# A helical minibinder against a COQ10 START domain, variant by variant

A proline in a loop, just past the end of a strand, was the landmark of this binding site. Around it lay leucines, alanines, a serine and several lysines. The target was a coenzyme Q-binding protein COQ10 START domain-containing protein from Gammaproteobacteria, and its partner was a 70-residue minibinder. All structures and binding effects described here were computed, and only experiments could confirm them.

Target sequence: MTTHIQRSALLPYPAQALYDLVNDVASYPQFLPWCSSTEVLESSETHMRARLNVAKGGLSQHFVTRNTLVPGQSIEMNLEEGPFNQLHGVWVFKPLGEKACKISLDLSFDYAGPLVRATLGPLFNQAANTLVDAFCQRAKQNAELKR

Starting binder: SSAMRRLMKSLYDEVKKRSHLPDSDLNVVYDFLEKKGSDFSADALKEIFEFAFENGEYEKLVEFMRIVLA

This is the structural model for those sequences.
Amino acid sequence: MTTHIQRSALLPYPAQALYDLVNDVASYPQFLPWCSSTEVLESSETHMRARLNVAKGGLSQHFVTRNTLVPGQSIEMNLEEGPFNQLHGVWVFKPLGEKACKISLDLSFDYAGPLVRATLGPLFNQAANTLVDAFCQRAKQNAELKR
Amino acid sequence: SSAMRRLMKSLYDEVKKRSHLPDSDLNVVYDFLEKKGSDFSADALKEIFEFAFENGEYEKLVEFMRIVLA
């Protein structure tokens, strides 16, 4: 059974700034409560490979993604390792003039089985459903500090 | 341009018709269109307002507009 998350948000910040925020995987533990730590394994202008350690309520797990990057425009995520049969996601950053952006996330994944879904589902479903809002809140925090 | 003015009026009227926003928030939408509307292309304005229409997220639209107006 595939879980599908489609979320978007309208933000008064430049598309490049929001792209940089989402691609700054090293910062995730600072504001994503399910994310206990991250490790950037490979990084370039067009590629990001990272390990994300997730923990909440006594549960812990990790996953590794390989991301294809189009700077300022999109981040495509593919699962390399984790408790899913597949995971695929695409962030799109659509500029609305110089100072605003519509961000969108299309995320899909299948748990590796009914037991994995029952035990890890509450953690990962909540993380997936709140992900866009968390980045929106972080973008506001960054803008406030810059002021 | 008259085409842009007609677009802005139709977008405002649609928000007023579909939303349950209080008058103070409707004034923010009006001020946004009057003061900052021409800073956006017609396509960008349509996309901004379509976000609210498609998701029912009128309060988030107003919050966006308050930040742009500040």

In the starting model, the binder's loop residue Phe40, together with Ala44, Glu47, Ile48 and Phe51 of helix 3, lay against two stretches of the target, Ser8 to Leu10 and Lys94 to Lys102. From helix 4, Phe64 and Ile67 met the target's proline, Pro12, while Glu63 formed a salt bridge with target Lys140. Each variant was made from the best design so far, called the baseline, and compared with it.

## 1. F64V

Phe64, in binder helix 4, rested against target Leu10, Leu11, Pro12 and Ala100. Replacing it with valine made the design far less likely to bind, by the model. The variant could not be placed on the target with confidence. A short, branched side chain probably could not cover the nonpolar patch that the ring had spanned. Phe64 was retained.

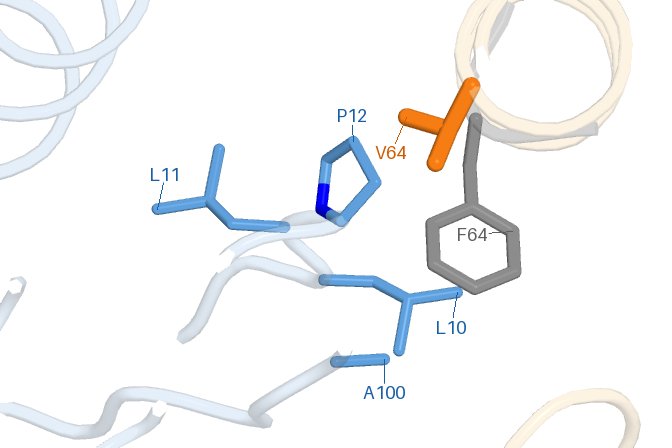
F64V laid onto the earlier design's pose, with the old side chain in gray, the new one in orange and target Leu10, Leu11, Pro12 and Ala100 in blue. Dashes in these pictures mark polar contacts in a single prediction; the text follows the consensus of the predictions, so the two can differ.

## 2. V68M

Val68, a turn further along helix 4, only grazed target Pro12. Its mutation to methionine was predicted to strengthen binding. Met68 packed against the proline, suggesting that its longer, flexible side chain closed a gap left by valine. This variant became the baseline.

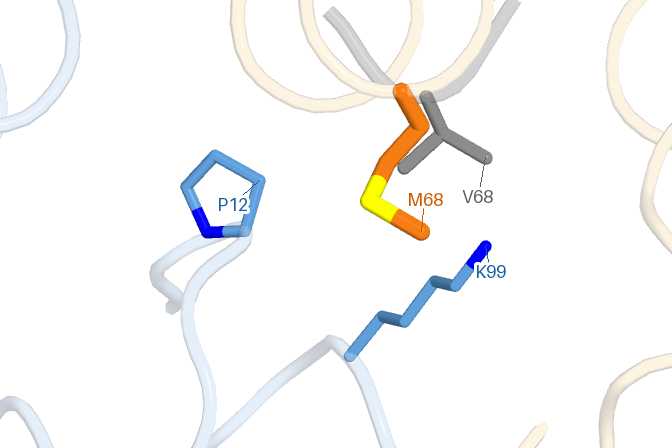
V68M beside target Pro12 and Lys99.

## 3. A44S

Ala44 of binder helix 3, which sat against target Leu96, was changed to serine. Predicted binding stayed about the same. Ser44 kept the contact, so a small hydroxyl group seemed to be tolerated beside the leucine without offering anything extra. The baseline kept alanine.

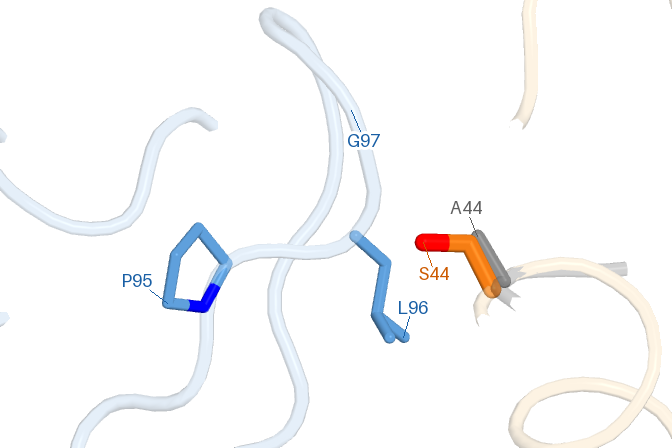
A44S with target Pro95, Leu96 and Gly97.

## 4. I67W

In helix 4, the binder's Ile67 leaned on target Pro12. Tryptophan in its place gave a comparable predicted binder. Trp67 still met the proline and also reached target Lys140, but the wider contact brought no evident benefit. The mutation was not carried forward.

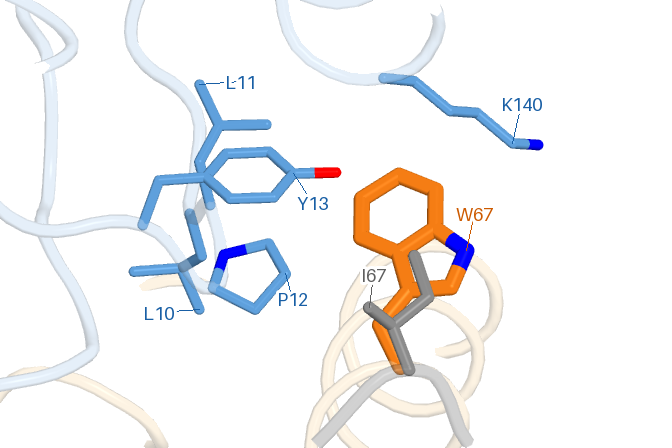
I67W among target Leu10, Leu11, Pro12, Tyr13 and Lys140.

## 5. F64L

Leucine replaced the binder's Phe64, whose ring covered target Leu10, Leu11, Pro12 and Ala100. The result was a poorer predicted binder. Leu64 held on to Leu10, Leu11 and Pro12 but lost Ala100, perhaps because it lacked the ring's reach and flat face. New contacts elsewhere, of binder Phe40 with target Gly97 and binder Phe51 with target Lys102, did not make up the difference. The baseline stood.

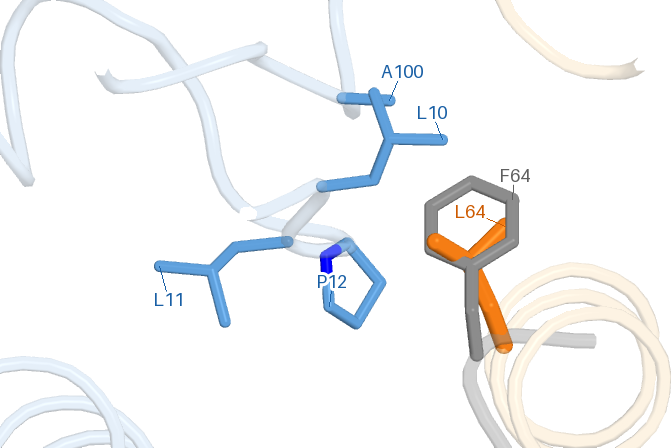
F64L against target Leu10, Leu11, Pro12 and Ala100.

## 6. F51D

Phe51, in binder helix 3, lay along the target strand at Ser8, Ala9 and Leu10. With aspartate there, the design was about as likely to bind, by the model. Asp51 gave up the strand packing and formed a salt bridge with target Lys102, while binder Lys60 came close to the similarly charged target Arg7. The gains and losses may have roughly cancelled. Aspartate was not adopted.

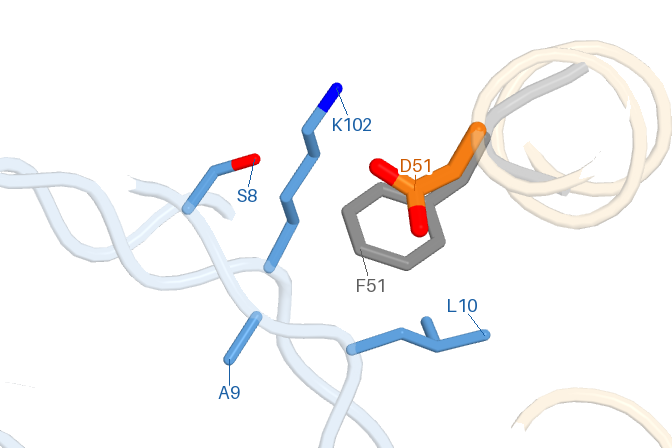
F51D near target Ser8, Ala9, Leu10 and Lys102.

## 7. F64Y

This mutation added a hydroxyl to binder Phe64, the ring in contact with target Leu10, Leu11, Pro12 and Ala100. It was predicted to weaken binding severely, and no reliable arrangement of the complex emerged. The hydroxyl may have lacked room, or a hydrogen-bond partner to repay the cost of leaving water. Phenylalanine stayed.

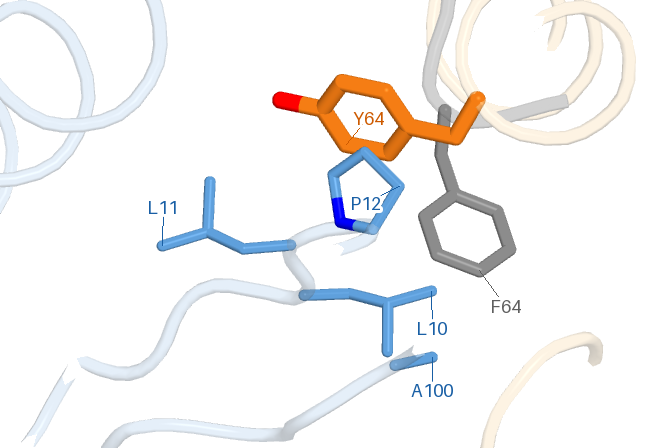
F64Y with target Leu10, Leu11, Pro12 and Ala100.

## 8. I67G

Changing binder Ile67 to glycine removed a side chain that had packed against target Pro12. The variant was a better predicted binder. Gly67 hardly reached the proline, while binder Phe40 gained a contact with target Ala100. The binder may have settled a little differently, although the contacts did not fully explain the gain: glycine usually destabilizes a helix, and bulky tryptophan had been tolerated here. The baseline became I67G/V68M.

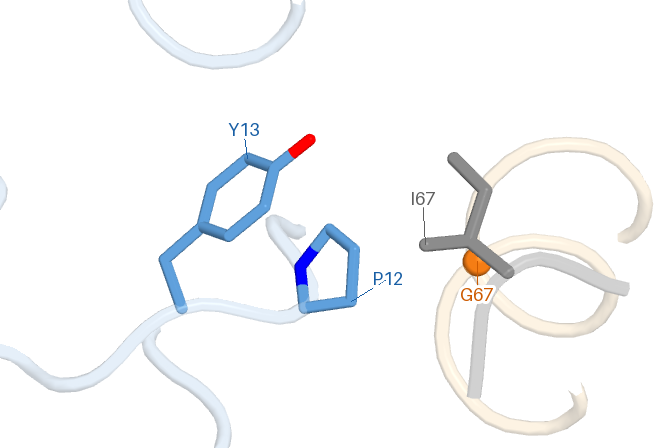
I67G next to target Pro12 and Tyr13.

## 9. F64Y

On the new baseline, binder Phe64 still touched target Leu10, Leu11, Pro12 and Ala100, and it was again changed to tyrosine. By the model, this variant was much less likely to bind, and its position on the target was uncertain. Removing the nearby side chain at position 67 had apparently done nothing to accommodate the hydroxyl. The mutation was dropped.

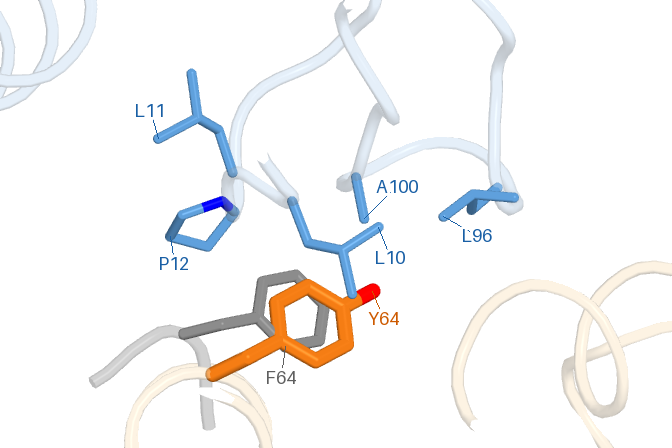
F64Y among target Leu10, Leu11, Pro12, Leu96 and Ala100.

## 10. F64M

Methionine took the place of binder Phe64, which had packed against target Leu10, Leu11, Pro12 and Ala100. A far poorer predicted binder resulted, with no trustworthy model of the complex. Nonpolar character alone seemed insufficient, possibly because a flexible chain could not reproduce a broad, rigid ring. The baseline was unchanged.

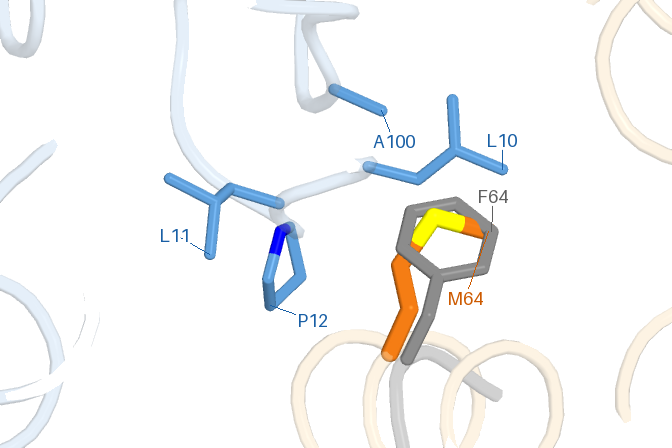
F64M beside target Leu10, Leu11, Pro12 and Ala100.

## 11. A44T

Binder Ala44, which only brushed target Leu96 in this baseline, was mutated to threonine. Predicted binding hardly moved. Thr44 packed more fully against the leucine, but binder Phe40 lost target Ala100, and binder Glu47 lost both its packing and its salt bridge with target Lys102. The local gain may have been offset by those losses, and alanine was kept.

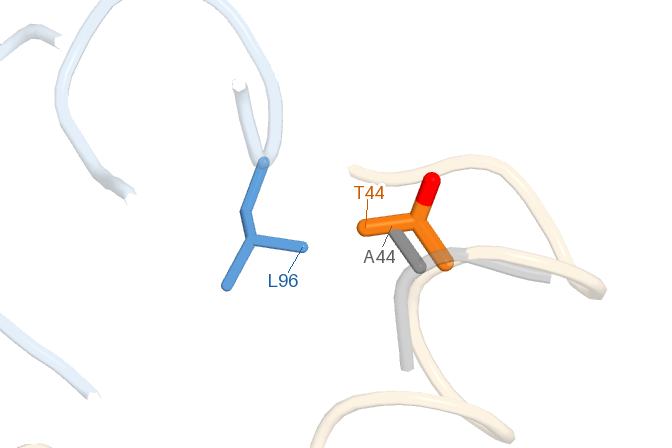
A44T next to target Leu96.

## 12. M68F

By this stage, binder Met68 lay against target Pro12, Lys99 and Ala100. Substituting phenylalanine was predicted to weaken binding greatly. Phe68 touched the same residues, although binder Phe40 lost its contact with target Ala100. The contacts alone did not account for so large a drop; a rigid ring may have fitted between the target's loops less comfortably than a pliable chain. Met68 remained.

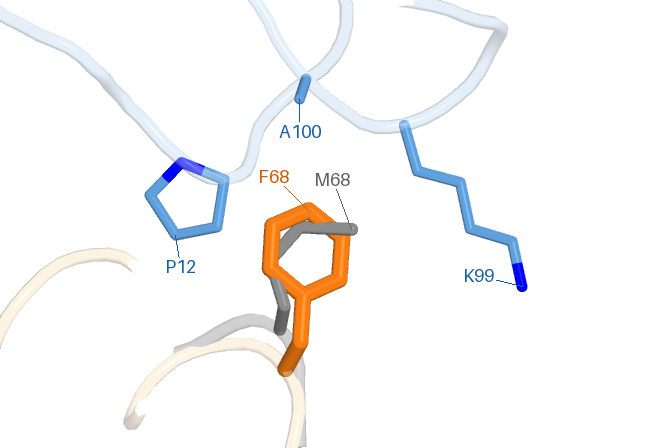
M68F with target Pro12, Lys99 and Ala100.

## 13. F40L

The binder's loop residue Phe40, resting on target Leu96 and Ala100, was exchanged for leucine. The variant was neither a better nor a poorer predicted binder. Leu40 made only glancing contact with target Leu96 and Gly97, which suggested that close packing from this loop was not essential. It also cast doubt on the Ala100 contact as the explanation for I67G. The baseline kept Phe40.

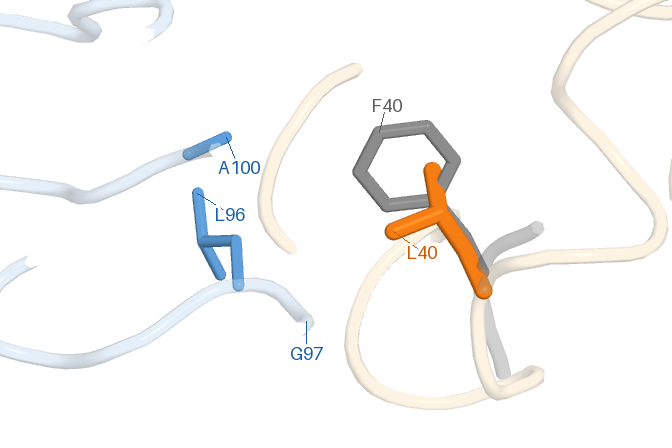
F40L near target Leu96, Gly97 and Ala100.

## 14. F51Y

Tyrosine replaced binder Phe51, which lay over target Ser8, Ala9 and Leu10. The modelled likelihood of binding was essentially unchanged. Tyr51 preserved the packing and added a hydrogen bond to the backbone of Ser8. That bond may have done little more than replace one with water. The mutation was set aside.

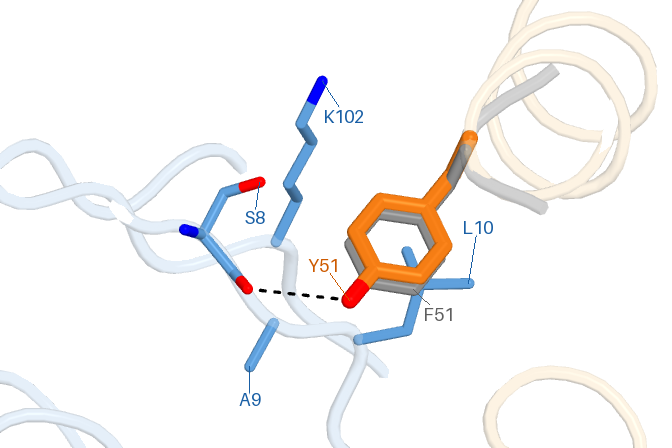
F51Y alongside target Ser8, Ala9, Leu10 and Lys102.

## 15. F51W

Binder Phe51, still against target Ser8, Ala9 and Leu10, was next changed to tryptophan. This design was more likely to bind, by the model. Trp51 packed on the same residues and formed a hydrogen bond with Ser8. Since tyrosine had also made a hydrogen bond, the advantage probably came from the broader indole ring or from the particular geometry of its bond. The baseline became F51W/I67G/V68M.

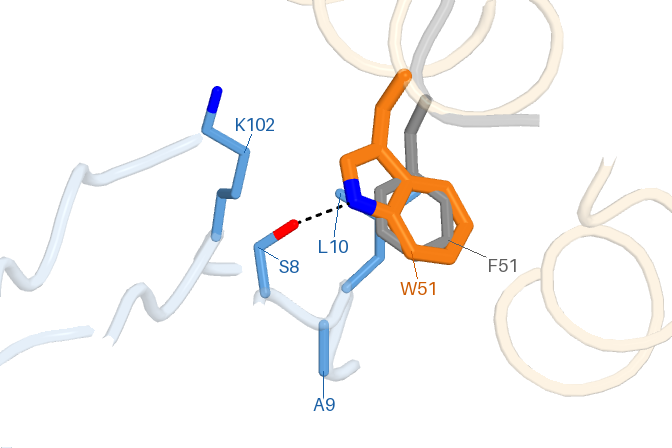
F51W with target Ser8, Ala9, Leu10 and Lys102.

## 16. K17E

Lys17, in binder helix 1, had no consistent contact with the target. Reversing its charge with glutamate left predicted binding much as it was. Glu17 likewise found no lasting partner, so the position was probably too far from the interface to matter. Lysine was retained.

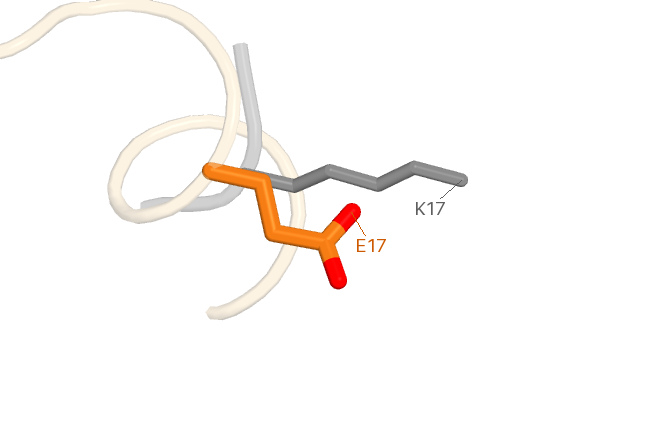
K17E, with no target residue near enough to be drawn.

## 17. F64R

Arginine was substituted for binder Phe64, which continued to sit on target Leu10, Leu11, Pro12 and Ala100. The mutation was predicted to weaken binding drastically, and no dependable bound structure was obtained. Burying a charged group against this nonpolar patch would probably have been costly, on top of losing the ring. The baseline kept its phenylalanine.

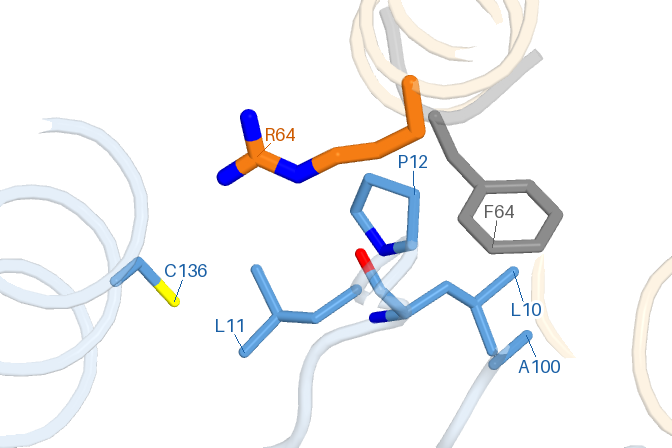
F64R laid onto the earlier design's pose, with target Leu10, Leu11, Pro12, Ala100 and Cys136.

## The best design and what the target wanted

The best variant overall was F51W/I67G/V68M, a far better predicted binder than the starting design, with a confidently modelled interface.

Final binder: SSAMRRLMKSLYDEVKKRSHLPDSDLNVVYDFLEKKGSDFSADALKEIFEWAFENGEYEKLVEFMRGMLA

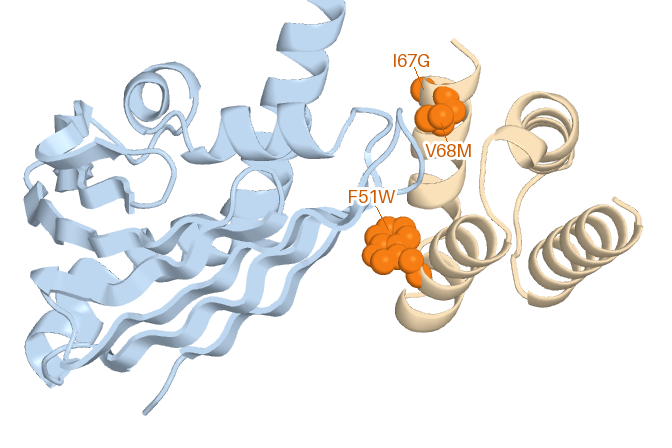
The whole final complex, with the target in pale blue, the binder in pale orange and the side chains that differ from the start as orange spheres.

Above all, the predictions favored phenylalanine at binder position 64, against target Leu10, Leu11, Pro12 and Ala100. Beside it, they favored a long, flexible methionine at 68, reaching target Pro12 and Ala100, and glycine at 67, for reasons that remained unclear. At 51 they tolerated varied chemistry but preferred tryptophan, which covered the target strand from Ser8 to Leu10 and hydrogen-bonded to Ser8.

The binder's Phe40, Ala44, Glu47 and Ile48 completed the interface around target Leu96. Positions 40 and 44 accepted the modest changes tried. Ile48 also touched target Leu10, and Glu47 formed salt bridges with target Lys94 and Lys102, but neither binder residue was mutated, so their importance was untested.

The predictions argued against phenylalanine at 68 and against every replacement tried at 64, whether smaller, more flexible, hydroxyl-bearing or charged. Extra contacts alone were a poor guide, since several variants gained them without improving. What the predictions favored most was nonpolar side chains of closely matching shape around the target's Pro12.